Designing a minibinder against thioredoxin

The surface this binder covers surrounds thioredoxin's Trp-Cys-Gly-Pro-Cys motif, the site of its redox chemistry. It includes the start of a helix, neighboring loops with exposed backbone, and a short stretch of strand.

Target sequence: MTTDSAANDSTSTQPTSSPLHIESADHLSQVVAENDVVLVDFFATWCGPCQMLEPVLETLAEETDAVIAKVDVDQLQQLAAHYGVRGVPTILLFADGQQVEQHVGVLPEAQMRQLIDNYTN

Starting binder, 70 residues: MKFYNMYYELEKGKPKYLKFEYEGKYYYFEYDKKKKSYAIFDENRKELSKEEQEKLYEEFKEFFEYFINN

Every structure and binding outcome here comes from computation, and none has been measured. All swaps are in the binder, and each variant is built from and compared with the working design, the best one so far.

1. Problem: Binder Y7 lies against target V104 and G105, while its strand neighbor Y8 touches target W46, C47 and P49 and forms a backbone hydrogen bond with V88. What happens with Y7F and Y8M together? Solution: The variant scores below the starting design, which stays in place. No reliable binding arrangement emerges. A flexible methionine may cover the target's motif less well than a flat ring, but the two swaps cannot be judged separately.

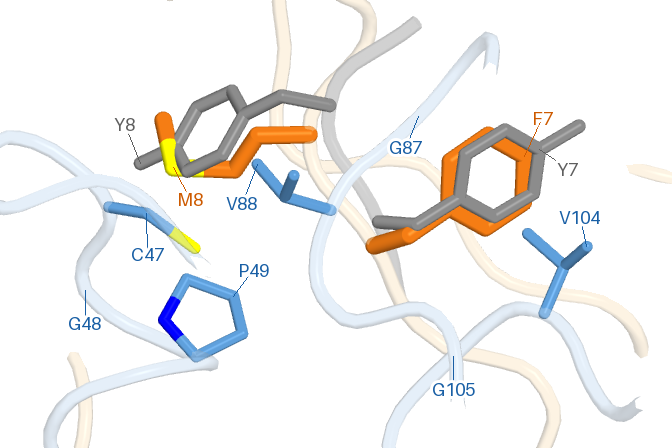
Y8M and Y7F near target C47, P49, V88, V104 and G105, with old side chains gray, new ones orange and target residues blue. Throughout, dashed lines are the polar contacts of just the one model drawn; the text goes by what most predictions agree on, which may be fewer bonds.

2. Problem: What does Y7M do alone, replacing the ring that rests on target V104 and G105? Solution: It ranks worse and is dropped, with the binder's placement left uncertain. Glycine has no side chain, so G105 offers a flat patch that probably suits a ring better than a flexible chain.

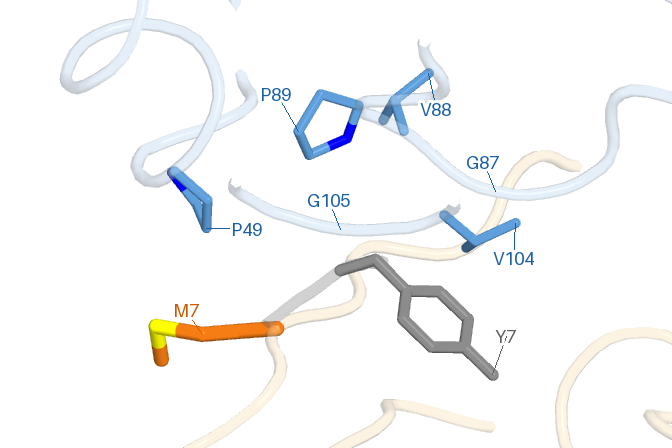
Y7M near target P89, V104 and G105.

3. Problem: Binder Y8 covers target W46, C47 and P49, and P15, on the second strand, also touches W46. How do Y8I and P15W fare? Solution: The pair is computed to be unfavorable and yields no dependable model of the complex. Isoleucine may lack the ring's reach, or tryptophan may crowd the space beside W46. Neither swap is kept.

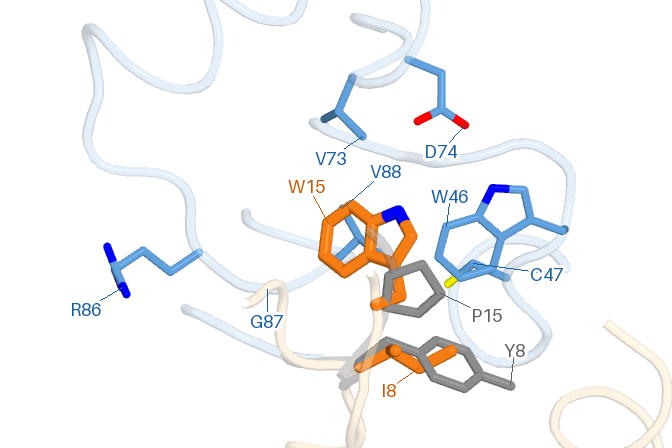
Y8I and P15W near target W46, C47 and V88.

4. Problem: Binder L10 contacts target W46, R86, G87 and V88, with a backbone hydrogen bond to R86. Y66, in the binder's helix, touches target G48 and hydrogen-bonds to Q51. What follows from L10D with Y66L? Solution: The variant scores below the working design and cannot be placed with confidence. Although aspartate could in principle pair with R86, putting a charge against W46 and V88 may be costly. The share due to Y66L is unknown.

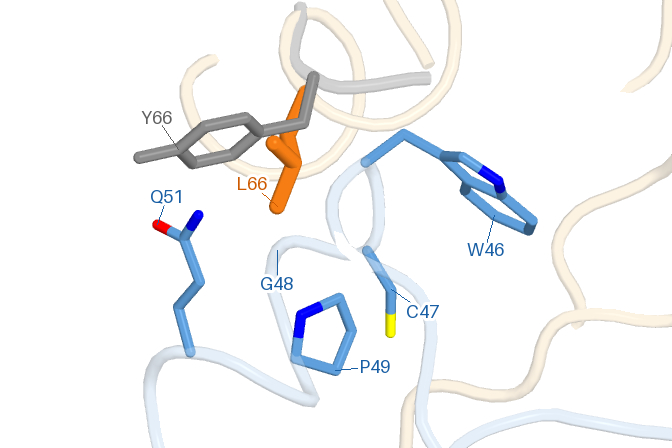
Y66L, laid onto the earlier design's pose, near target W46, G48 and Q51.

5. Problem: Binder Y4, in the opening loop, rests on target P108, and L10 sits between target W46 and the R86 loop. What is the effect of Y4H plus L10V? Solution: The modelled interaction gets weaker, and no trustworthy pose is found. Valine may be too short to fill leucine's place, though the histidine could also be responsible. The starting design carries on.

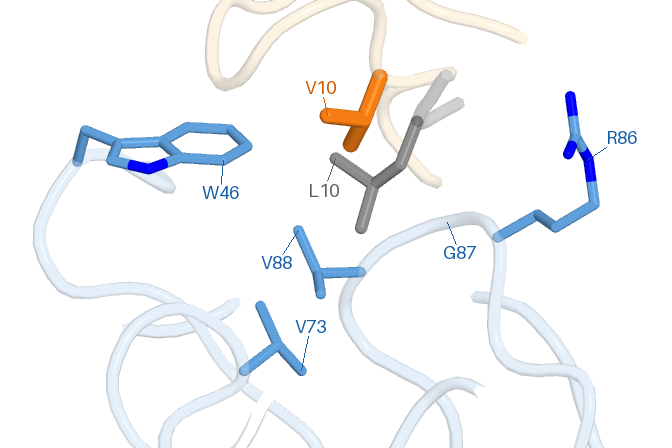
L10V near target W46, R86, G87 and V88.

6. Problem: How does Y4E alone, trading the ring on target P108 for an acidic side chain, compare? Solution: It ranks better and becomes the working design. E4 still touches P108, so that contact does not require a ring. Glutamate can plausibly rest its carbon chain on proline while keeping its charge in water, but the contacts alone do not explain the gain.

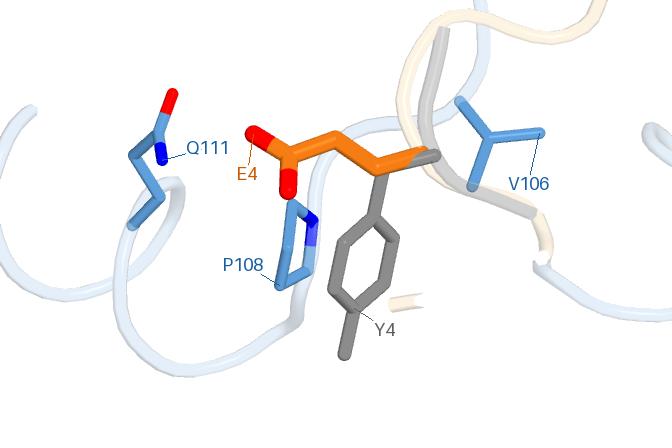
Y4E near target V106, P108 and Q111.

7. Problem: F63, in the binder's helix, lies over target G48, P49 and M52. What comes of the polar swap F63Q? Solution: The swap is computed to be unfavorable and is discarded. Q63 makes no lasting contact. Binder F3 now meets target G48 and P49, and binder Y8 hydrogen-bonds to the G48 backbone. Meanwhile, binder N5 loses its hydrogen bond to target H103, and both N5 and M6 lose their backbone bonds to target V106. Uncovering this nonpolar patch seems to rearrange the binder's opening loop.

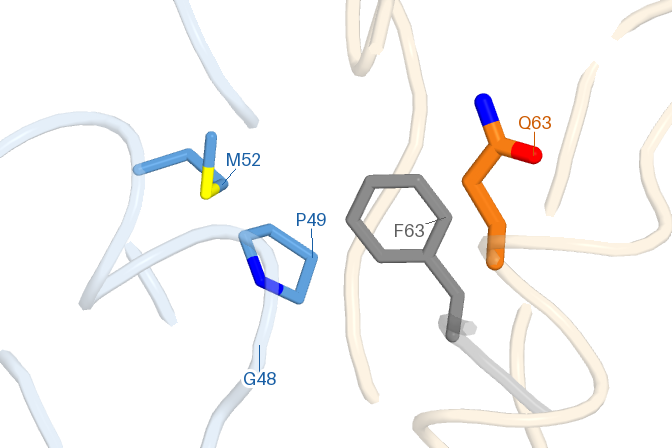
F63Q near target G48, P49 and M52.

8. Problem: In the working design, binder F3 touches target M52, and Y66 lies along target W46, C47, G48 and Q51. Where do F3Y and Y66I lead? Solution: The variant scores far above the working design, and both swaps carry forward. Y3 stays on M52, while I66 touches only W46. Binder E9 picks up target R86, and binder L10 leaves target G87. A compact nonpolar residue may fit better beside W46, or the added hydroxyl may suit a partly exposed loop, but neither swap can take the credit alone.

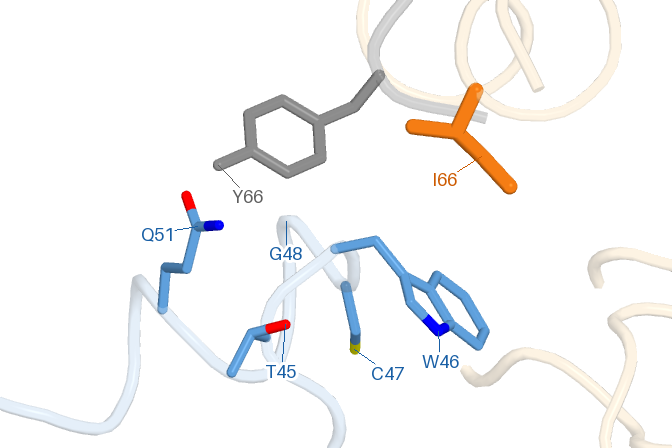
Y66I near target W46, C47, G48 and Q51.

9. Problem: With Y3 and I66 installed, binder F63 still covers target G48, P49 and M52. How does F63Q behave in this setting? Solution: The modelled interaction gets much weaker, so F63 stays. Q63 reaches only M52. Binder Y7 and L10 gain contact with target G87, but E9 loses target R86 and I66 loses target W46. The ring probably helps seat the helix as well as covering its own patch.

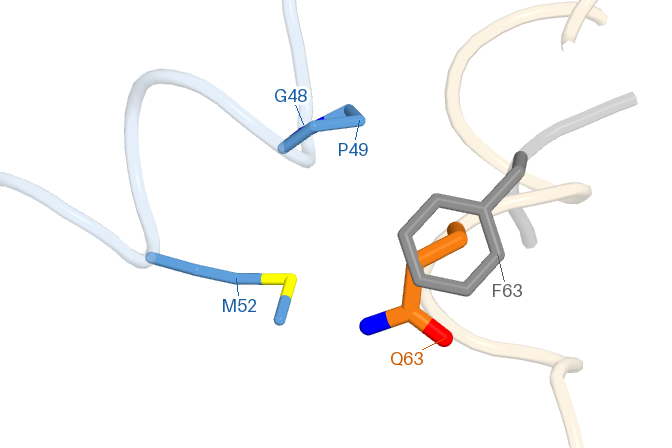
F63Q near target G48, P49 and M52.

10. Problem: Binder E4 touches target P108 and, in the current model, hydrogen-bonds to Q111. M6 rests on target P49 and bonds through its backbone to V106. What do E4W and M6W bring? Solution: This variant ranks far worse and is set aside. W4 keeps P108 but lacks the Q111 bond, while W6 retains methionine's contacts. Binder E9 loses target R86, and L10 regains target G87. The larger rings find no new partners, so their bulk may simply strain the fit.

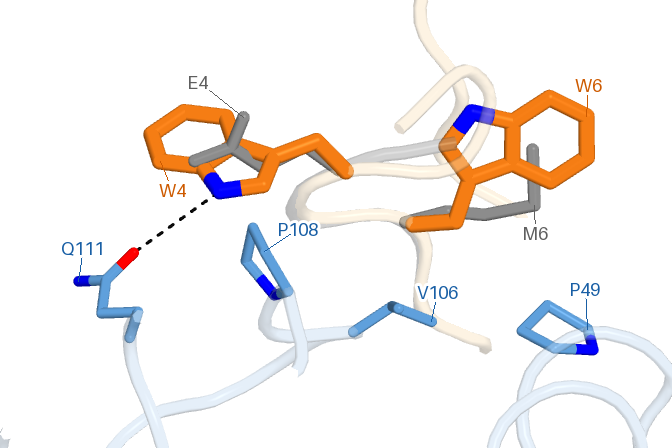
M6W and E4W near target P49, V106, P108 and Q111.

11. Problem: Binder N5 hydrogen-bonds to target H103 and, through its backbone, to V106, while F63 covers target G48, P49 and M52. What results from N5A with F63L? Solution: The pair scores far below the working design and is not adopted. No convincing complex is predicted. Leucine is nonpolar but may not replace a broad ring, and alanine cannot make asparagine's side-chain hydrogen bond. Their separate effects are unresolved.

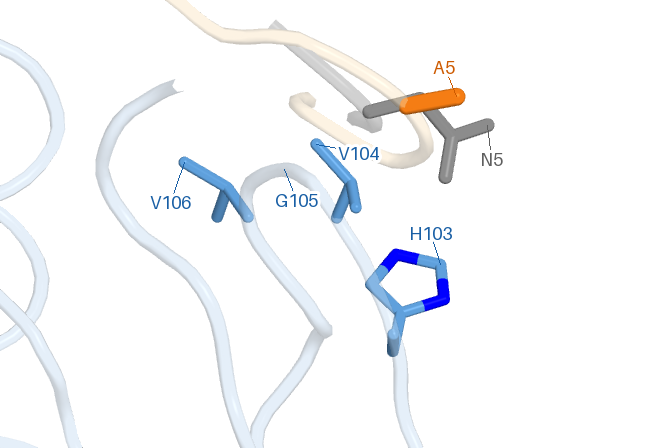
N5A near target H103, V104, G105 and V106.

12. Problem: Binder Y3 leans on target M52, and E4 meets target P108 and Q111. What if they become Y3N and E4Y? Solution: The combination is computed to be strongly unfavorable, with no clear binding position, and the working design stands. Restoring tyrosine at position 4 undoes an earlier gain, and a small polar asparagine probably covers M52 poorly, so both may contribute.

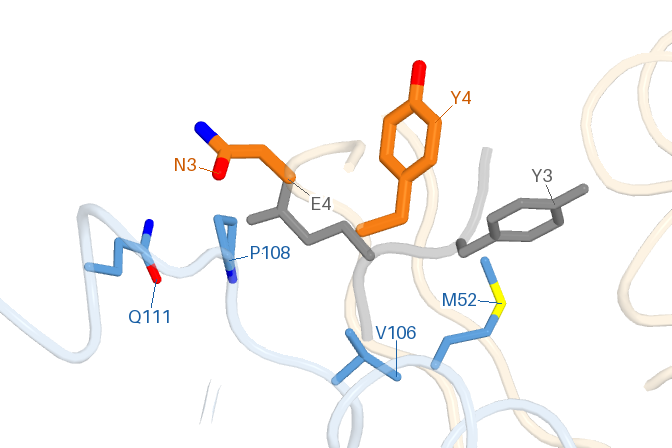
E4Y and Y3N near target M52, P108 and Q111.

13. Problem: Binder Y3 and P15 touch target M52 and W46, respectively. How does the design respond to Y3R and P15N? Solution: It ranks far worse, the pose becomes uncertain, and both swaps are dropped. Each puts a strongly polar group against a nonpolar partner, and removing proline may also loosen the binder's second strand. Any of these could account for the decline.

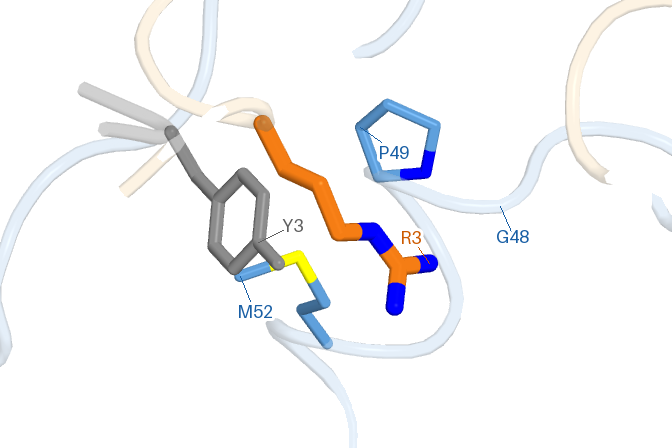
Y3R near target G48, P49 and M52.

14. Problem: Binder Y7 sits on target V104 and G105, and Y8 on target W46, C47 and P49. What happens when Y7F and Y8F remove their hydroxyls? Solution: The variant scores below the working design, so the tyrosines remain. Both phenylalanines keep the same contacts, including the backbone bond from position 8 to target V88. Rings thus appear sufficient to hold the pose, and the contacts leave the lower ranking unexplained.

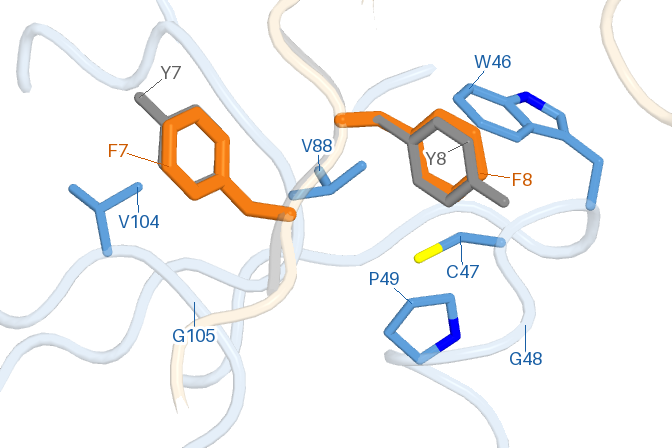
Y8F and Y7F near target W46, C47, P49, V104 and G105.

15. Problem: Binder N5 bonds to target H103 and the V106 backbone, whereas K61, in the helix, has no persistent target contact. What do N5G and K61E change? Solution: The modelled interaction gets stronger, and this variant becomes the working design. G5 keeps the V106 bond and gives up H103, while E61 also stays clear of the target. Glycine may let the loop adopt a more comfortable backbone shape, or the charge reversal may help indirectly. The two are not tested apart.

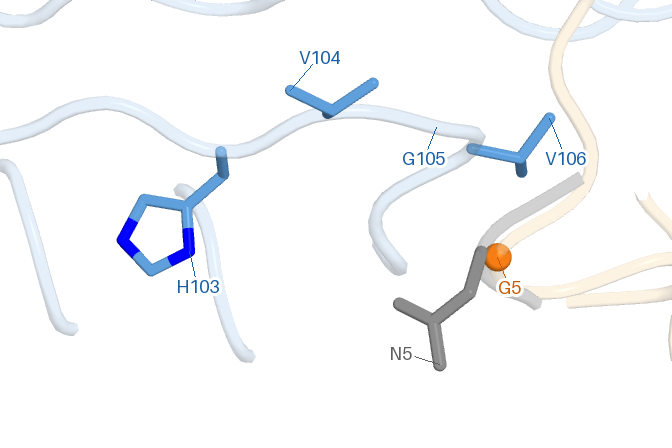
N5G near target H103, V104, G105 and V106.

16. Problem: Now that G5 and E61 are present, what does F63Q do to the binder's contact with target G48, P49 and M52? Solution: The variant ranks far worse and is not kept. Q63 holds no consistent contact with the target, again suggesting that a polar amide cannot stand in for the ring on this patch.

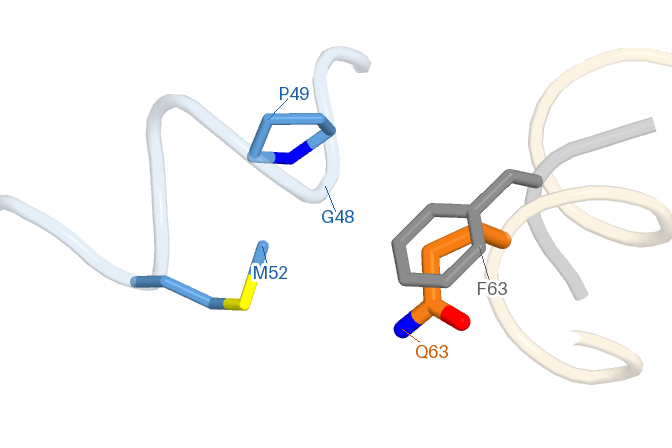
F63Q near target G48, P49 and M52.

17. Problem: Binder E30, on the third strand, has no regular target contact, while F63 lies on target G48, P49 and M52. How does E30R combine with F63Q? Solution: Together they are computed to be strongly unfavorable, leaving the working design unchanged. R30 gains no partner, and Q63 only grazes P49. Since F63Q alone causes a large drop, losing the ring is the likely main cause.

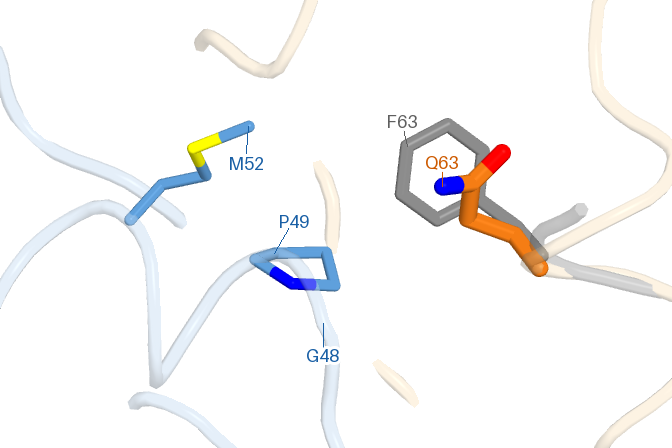
F63Q near target G48, P49 and M52.

The best design overall is variant 15, which carries F3Y, Y4E, N5G, K61E and Y66I. It ranks far better than the start, and its interface is predicted with confidence.

Final sequence: MKYEGMYYELEKGKPKYLKFEYEGKYYYFEYDKKKKSYAIFDENRKELSKEEQEKLYEEFEEFFEIFINN

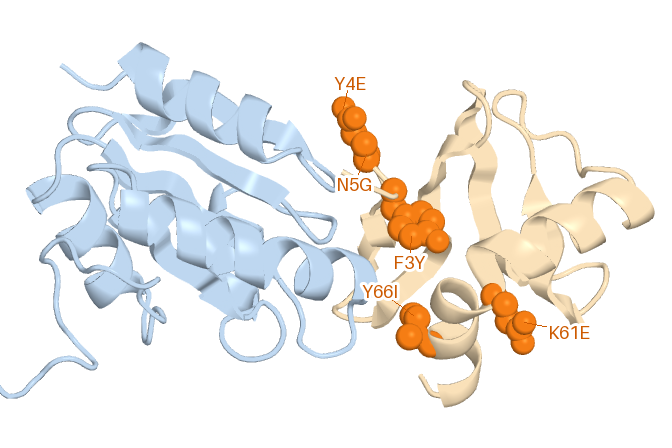
The whole final complex, with the target pale blue, the binder pale orange and side chains that differ from the start as orange spheres.

The predictions favor a binder that runs its backbone along the target's exposed loops. Binder G5 and M6 hydrogen-bond to target V106, Y8 to V88, and L10 to R86. The side-chain bond to target H103 appears dispensable.

Around that backbone, the models favor rings on the nonpolar patches: phenylalanine at binder position 63 over target G48, P49 and M52, tyrosine at 7 on V104 and G105, and tyrosine at 8 on W46, C47 and P49. Binder Y3 covers target M52, M6 rests on target P49, and the nonpolar L10, P15 and I66 surround target W46. At the edges, binder E9 meets target R86, M1 touches target V106 and P108, and glutamate is preferred to tyrosine at position 4, beside P108.

The clearest swaps to avoid, by these predictions, are glutamine at 63 and methionine at 7. With less certainty, because they come from paired swaps, the results also argue against nonaromatic residues at 3 and 8, shorter or charged residues at 10, replacing P15, tryptophans at 4 and 6, and removing both hydroxyls at 7 and 8.